The target is a bacterial Nif11 domain-containing protein.

Target sequence: MSTVQPKSEQLKKAVKWISEKRKENPDINLTKLVDQAGFQFDLSPKDSQFLLRLVRDDDSQNSA

Starting nanobody, numbered sequentially along the chain: QVQLQESGGGLVQAGGSLRLSCAASERPFGINAMGWFRQGPGKEREFAAAIRWSNGSTYYADSVKGRFTISRDNDKNTVYLQMNSLKPDDTAVYYCAAGIFFRNPDDEEEYLILYWGQGTQVTVSS

This is the structural model for those sequences.
């Protein structure tokens, strides 16, 4: 089994920030939040793609 | 804040079994999986097992395949690790983890762990 671990504490902060924003407003536009997180946490393009994949994942939709 | 509460660790003889439990205080957006990592004496923390929430997909390290089984109880936000045929090499602190797992096309897995439990000791004697 091979695993690839995303590296940054900034990515962890970004995910947690999106979670808080979604909790505050369940109807919020998640794709716009990913854009905002990219700027706020200075994310690489790779880390931003990880967030975009996350907001489109079915399990993420069920956790609220 | 997500809090992870582990239980079930202890001392067992080789060949025996233990069942670990980990309850999450909540499931906020951004967590699609829970599981366990372990850290044996003098070793780095290593992945052991994980399970995705909605589809139940499981992931196992090669060292535990066939002996460990991960499962979950949706109603309790709880995951279980059934550990059978335990060996002295399984001695470790087992940490519950909650985060994000994705399977990539080449059977590679990416993960990001957002929350860790405090750990529970499992000791397997001969």
């Amino acid at each position: 089994m091979s695993t690839v671990q995303p590296k940054s504490e900034q990515l962890k902060k970004a995910v947690k920030w999106i979670s808080e924003k979604r909790k505050e407003n369940p109807d919020i536009n998640l794709t716009k939040l990913v854009d905002q997180a990219g700027f706020q946490f200075d994310l690489s393009p790779k880390d931003s793609q990880f967030l975009l994949r996350l907001v489109r994942d079915d399990d993420s939709q069920n956790s609220a | 804040q997500v809090q992870l509460q582990e239980s079930g660790g202890g001392l067992v003889q080789a060949g025996g079994s233990l069942r670990l439990s980990c309850a999450a205080s909540e499931r906020p957006f951004g967590i699609n999986a829970m599981g366990w990592f372990r850290q044996g004496p003098g070793k780095e923390r290593e992945f052991a097992a994980a399970i995705r929430w909605s589809n139940g997909s499981t992931y196992y390290a090669d060292s535990v395949k066939g002996r460990f089984t991960i499962s979950r109880d949706n109603d309790k936000n709880t995951v279980y690790l059934q550990m059978n045929s335990l060996k002295p090499d399984d001695t470790a602190v087992y940490y519950c983890a909650a985060g994000i797992f994705f399977r990539n096309p080449d059977d590679e897995e990416e993960y990001l762990i957002l929350y860790w439990g405090q750990g529970t000791q499992v000791t397997v004697s001969s």

Every structure and binding outcome here is a computed prediction, not a measurement.

What's the binding verdict on I100V+E109P+L112M? In the nanobody's CDR3 loop, I100 rests against target V15, F50 and L54, L112 touches target L11, K12 and F50, and E109 has no lasting contact.

Result: Favorable, with stronger predicted binding, so this mutant becomes the baseline. The smaller V100 gives up target V15, while M112 reaches it and keeps leucine's partners. Binder F29 also picks up V15. Flexible methionine may fit this greasy patch better, though the credit can't be divided among the mutations.

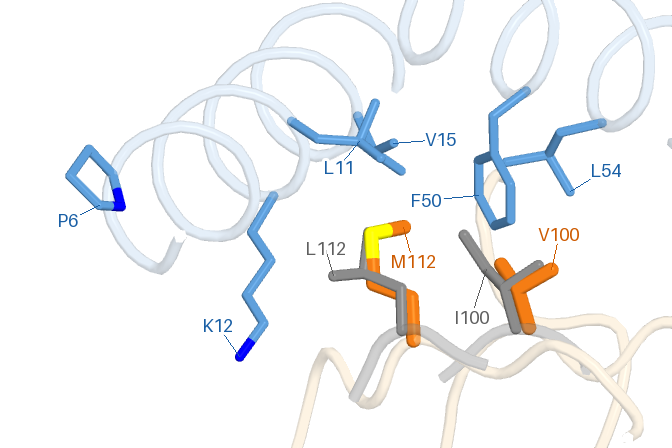
L112M and I100V near target L11, K12, V15, F50 and L54, with old side chains in gray, new ones in orange and target residues in blue. These views use one predicted model apiece and draw its polar contacts as dashes; some don't hold up in repeat predictions, and the text doesn't count them.

Which direction does binding move with G30L+N55D+F102Y? Binder G30, in CDR1, grazes target V15 and L54. N55, in CDR2, has no regular partner, and F102, in CDR3, lies against target F50, R53, L54 and D57.

Result: Downward, in the prediction. The pose shifts, and binder L30 meets target V15, I18, L54, V55 and D58, while its neighbor F29 loses V15, L54 and V55. Y102 hydrogen-bonds to target R53 but leaves L54 and D57. The new packing may not repay what is lost.

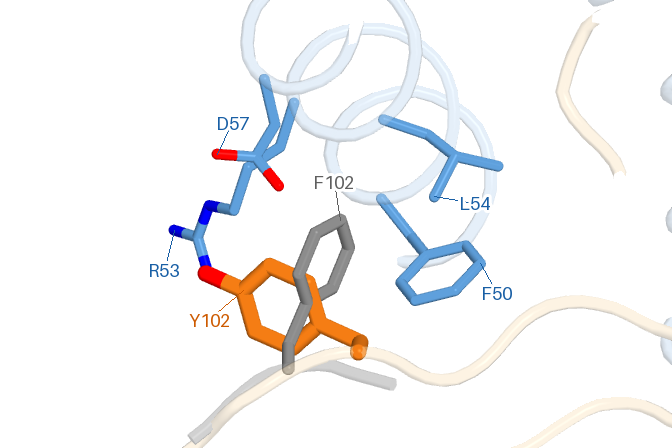
F102Y beside target F50, R53, L54 and D57.

Does R27S+F29T+V100L sacrifice binding strength? Binder R27 hydrogen-bonds to target N62, F29 spreads across target V15, I18, S19, L30, L54, V55 and D58, and V100 touches target F50 and L54.

Result: Yes, a great deal of predicted strength is sacrificed. No reliable binding pose emerges, so there are no new contacts to inspect. A small, polar threonine is unlikely to cover the hydrophobic surface that phenylalanine did, although the other mutations may contribute.

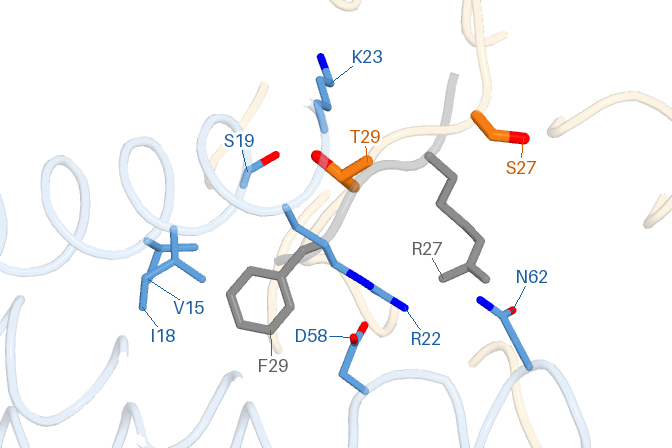
F29T and R27S laid onto the baseline's pose, near target V15, I18, S19 and N62.

Would N55D+F101W+I113W hurt the binder's grip? Binder N55 and F101 make no consistent contact, and I113 only brushes target K12.

Result: Yes, it is expected to weaken binding. The replacements engage the target no more than the originals did. Elsewhere, binder F29 trades target V15 for R22, and target D57 loses a hydrogen bond from binder N32 and a salt bridge from binder R52. An added negative charge in CDR2 may be unwelcome near this acidic stretch, which would fit both N55D mutants faring worse.

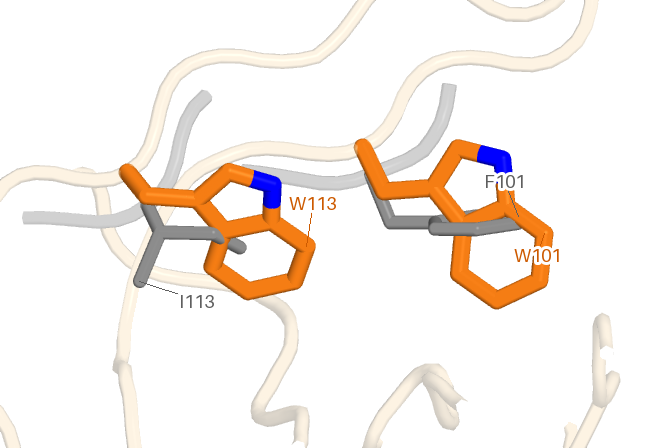
I113W and F101W, with no target residue near enough to be drawn.

Does G30P+S54I+L114N reduce the binder's affinity? Binder G30 lightly touches target V15 and L54, and S54 skims target N62. L114 sits against target K12, V15 and K16, with a backbone hydrogen bond to K16.

Result: Yes, it reduces the predicted affinity. P30 packs against target V15 and L54, and I54 against target D59, but N114 loses its hold. Binder Y115 also leaves target K16, and binder E26 loses its salt bridge to target K23. Leucine probably suits the valine and the lysines' hydrocarbon stems better than polar asparagine does.

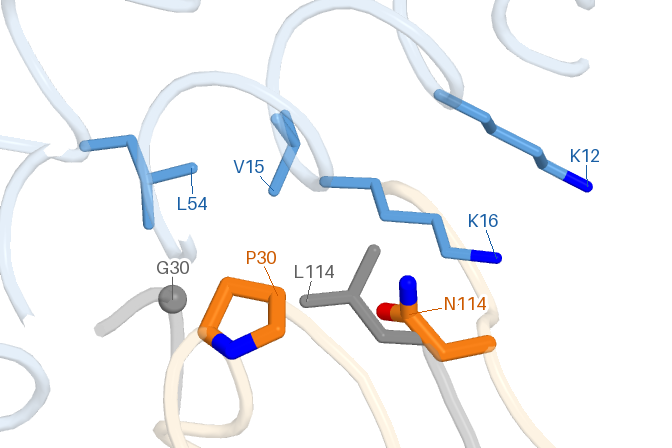
G30P and L114N with target K12, V15, K16 and L54.

What does E26D+R27H+S54Y do to binding? Binder E26 forms a salt bridge with target K23, while R27 hydrogen-bonds to target N62 and S54 just reaches it.

Result: It leaves computed binding about the same, and the baseline stays. D26 preserves the salt bridge, H27 has no steady partner, and Y54 leans on target Q61. This suggests that either acid can serve K23 and that the bond to N62 is dispensable.

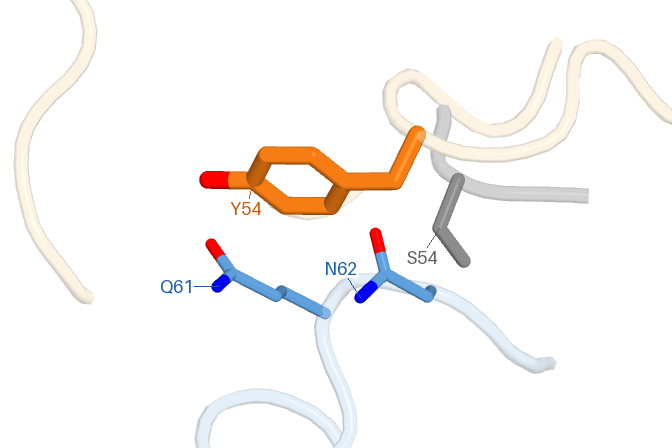
S54Y next to target Q61 and N62.

What's the verdict on V100W+F102Q+I113Y? Binder V100 and F102 share target F50 and L54, with F102 also reaching R53 and D57. I113 grazes target K12.

Result: Unfavorable, with far weaker predicted binding. The nanobody can't be placed with confidence. Tryptophan may be too bulky for valine's slot, and glutamine removes an aromatic ring from the same hydrophobic patch, but neither effect is tested alone.

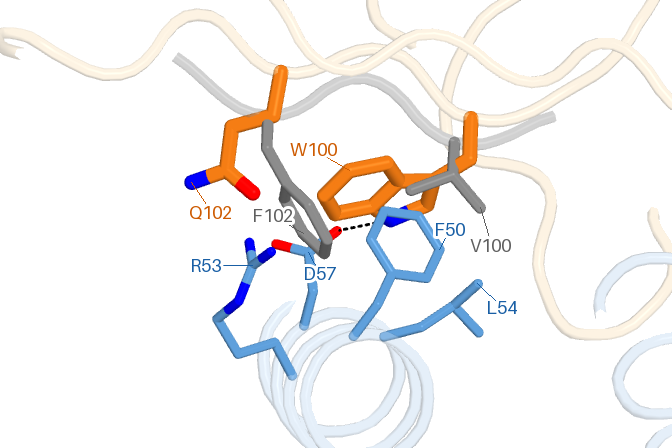
V100W and F102Q with target F50, R53, L54 and D57.

Which way does binding move with F29I+G30S+S54R? Binder F29 covers the patch around target V15, I18, L54 and V55. G30 sits lightly at that patch, and S54 hardly touches target N62.

Result: Downward, as modelled. I29 contacts target R22 and K23 instead, S30 hydrogen-bonds to the backbone of target S19, and R54 bonds to the backbone of target D58 while resting on D59. These polar gains apparently can't replace a ring seated among hydrophobic side chains.

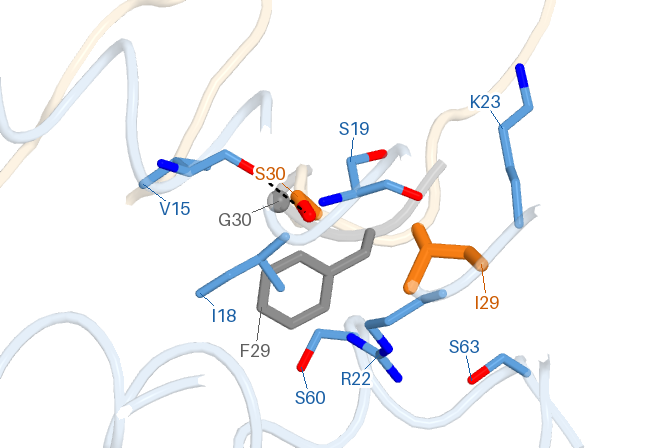
F29I and G30S near target V15, I18, S19, R22 and K23.

Does E26R+F102L+E110M sacrifice binding strength? Binder E26 and E110 form salt bridges with target K23 and R53, respectively, and F102 touches target F50, R53, L54 and D57.

Result: Yes, predicted strength falls sharply. R26 finds no partner, M110 lies against target Q5 and F50, and L102 misses target L54. Both salt bridges disappear, along with binder N104's hydrogen bond to R53. Lost charge pairing is a plausible cause, perhaps compounded by the missing ring.

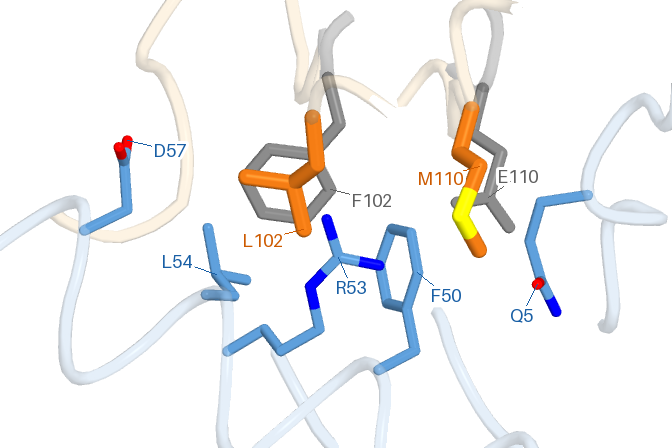
F102L and E110M among target Q5, F50, R53, L54 and D57.

Would G30L+Y111F+I113W hurt the binder's grip? Binder G30 makes only glancing contact with target V15 and L54, as I113 does with target K12. Y111 has no steady contact.

Result: No, it is predicted to improve it greatly, and this mutant becomes the baseline. In a shifted pose, binder L30 nestles against target V15, I18, L54 and V55. Binder F29 gives up packing on target V15, S19 and L54 and gains R22. Binder Q1 adds a backbone hydrogen bond to target E20, though binder E26 now sits near that like charge.

Leucine plausibly fills hydrophobic space that glycine left open. Yet G30L and I113W each appeared in a losing mutant, both times alongside N55D, so context seems to matter. F111 still has no steady contact and W113 only brushes K12, so the contacts don't explain any part they play.

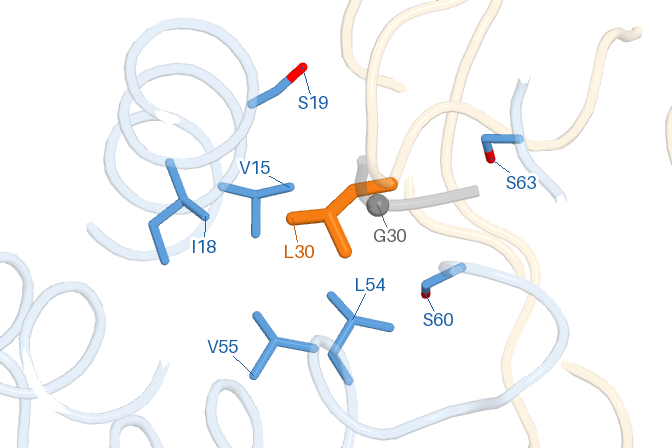
G30L with target V15, I18, L54 and V55.

Does V100I+F111Y+M112L, which restores the starting residues at these positions, reduce affinity? Binder V100 now touches target L54, F111 has no regular partner, and M112 spans target L11, K12, V15 and F50.

Result: Yes, computed affinity drops steeply. The pose moves, I100 keeps L54, and L112 retains only K12. Binder L30 loses target V15, F29 loses target V55, and Q1 loses its bond to target E20. This fits methionine being the better match at 112, although the other reversions may share the blame.

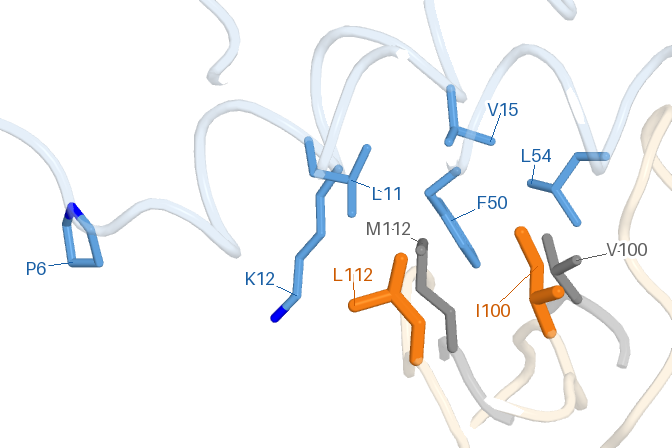
M112L and V100I near target L11, K12, V15, F50 and L54.

What does P28Q+S54R+N104T do to binding? Binder P28 skims target S19 and S63, S54 now hydrogen-bonds to target D59, and N104 has no lasting contact.

Result: Predicted binding is essentially unchanged, so the baseline stands. Q28 hydrogen-bonds to target S19 and E20, with a backbone bond to S63. R54 lies along target D58 and D59, and T104 stays unengaged. The extra hydrogen bonds may merely replace ones these groups already made with water.

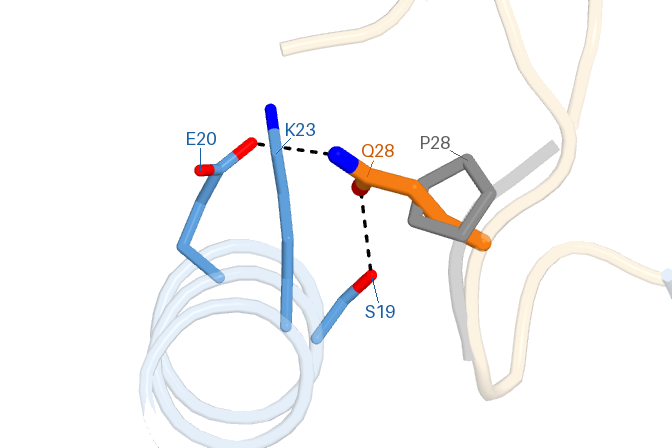
P28Q beside target S19, E20 and K23.

What's the binding verdict on F29H+L30S+N32H? Binder F29 packs against target I18, R22, L30, V55 and S60. The binder's own L30 covers target V15, I18, L54 and V55, and N32 hydrogen-bonds to target D59.

Result: Unfavorable, with much weaker modelled binding. The nanobody shifts, leaving H29 just grazing target D58, while S30 bonds to target S19 and H32 to target Q61. Binder R52 and S54 both let go of D59. Making 29 and 30 polar probably removes CDR1's hydrophobic anchor.

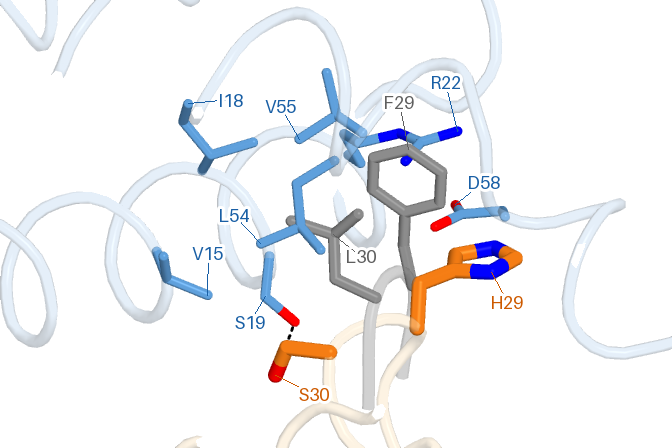
F29H and L30S among target V15, I18, S19, L54, V55 and D58.

Which direction does binding move with L30F+S54N+N104S? Binder L30 sits on target V15, I18, L54 and V55, S54 bonds to target D59, and N104 has no consistent partner.

Result: Far downward, by prediction. F30 reaches the same residues as leucine, but binder F29 loses target I18. Neither N54 nor S104 holds a contact, binder N32 stops packing against D59, and Q1 loses its bond to target E20. The larger ring may crowd its neighbor, and the thinner contact with D59 could matter as well.

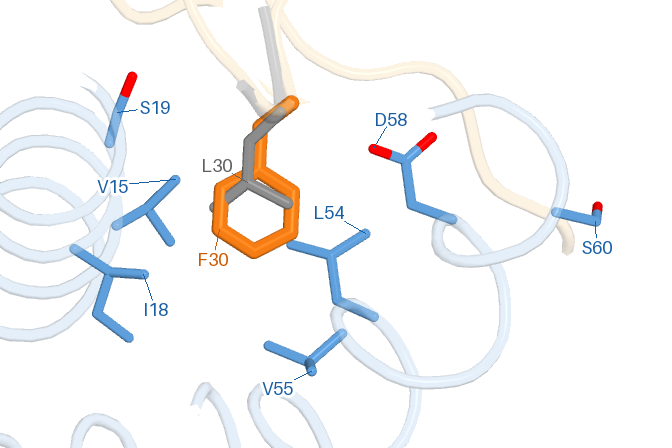
L30F with target V15, I18, L54 and V55.

Does P28K+L30V+R52E sacrifice binding strength? Binder P28 lightly touches target S19 and S63, L30 occupies the patch around target I18 and L54, and R52 forms a salt bridge with target D59.

Result: Yes, the predicted loss is large, and no dependable pose is found. Glutamate at 52 would be expected to repel D59, and the shorter valine may underfill leucine's space. Both explanations rest on chemistry alone.

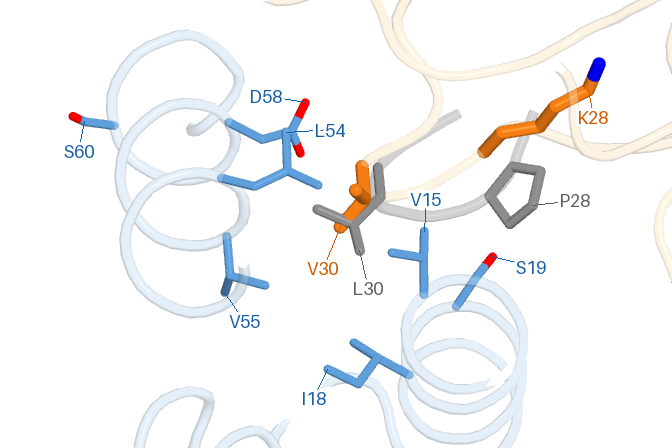
L30V and P28K near target V15, I18, S19, L54 and V55.

Would V100I+F101W+F102Y hurt the binder's grip? Binder V100 touches target L54, F101 brushes target D59, and F102 rests on target F50.

Result: Yes, it is expected to weaken binding severely. I100 keeps L54, W101 has no steady contact, and Y102 touches target K7 as well as F50. The pose shifts, pulling binder N32 off target D59 and F29 off target S60. Each replacement is larger, so the added bulk in CDR3 may unseat CDR1.

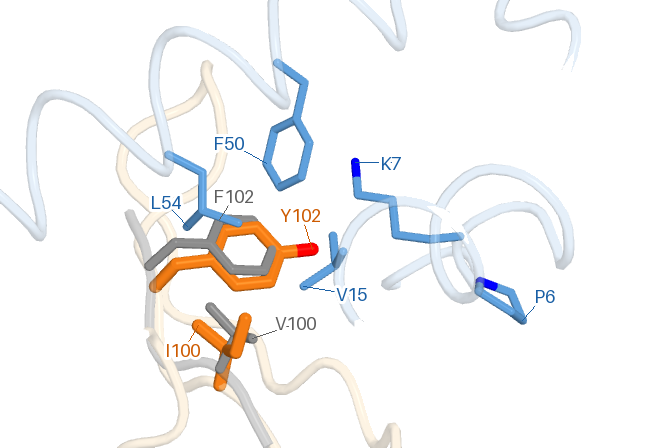
F102Y and V100I beside target K7, V15, F50 and L54.

The best design overall carries G30L+I100V+E109P+Y111F+L112M+I113W. It has a confidently modelled interface and is predicted to bind far better than the starting nanobody.

Final sequence: QVQLQESGGGLVQAGGSLRLSCAASERPFLINAMGWFRQGPGKEREFAAAIRWSNGSTYYADSVKGRFTISRDNDKNTVYLQMNSLKPDDTAVYYCAAGVFFRNPDDEPEFMWLYWGQGTQVTVSS

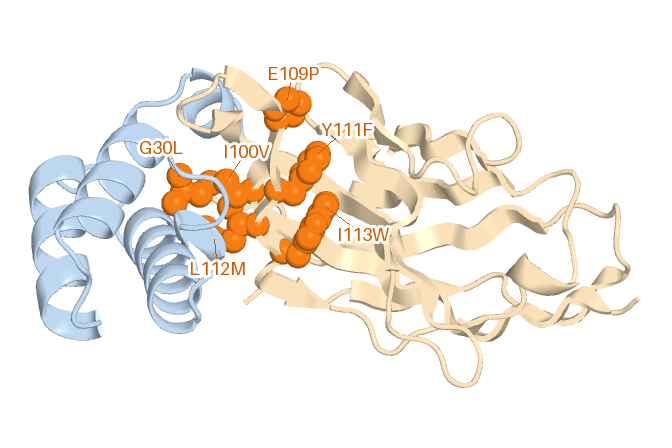
The whole final complex, with the target in pale blue, the binder in pale orange and the side chains that differ from the start as orange spheres.

The predictions favor a binder that covers the hydrophobic faces of the target's helices with well-sized side chains. In CDR1, that means phenylalanine at 29 and leucine at 30, over target V15, I18, L54 and V55. In CDR3, it means a compact valine at 100 on target L54, phenylalanine at 102 on target F50, flexible methionine at 112 across target L11, K12, V15 and F50, and leucine at 114 with Y115 by target K16. Binder P109, F111 and W113 came with the improvements, but their roles are unresolved.

Around that core, the predictions favor an acid at binder position 26 for target K23, and binder N32, R52 and S54 as polar partners for target D59. Binder positions 27, 28, 54 and 104 tolerate some change. Since mutations always came in groups, the warnings are inferences: avoid polar replacements for the hydrophobic anchors, extra bulk at 100 to 102, a ring at 30, a positive charge at 26, and new acids in CDR2 near the target's aspartates.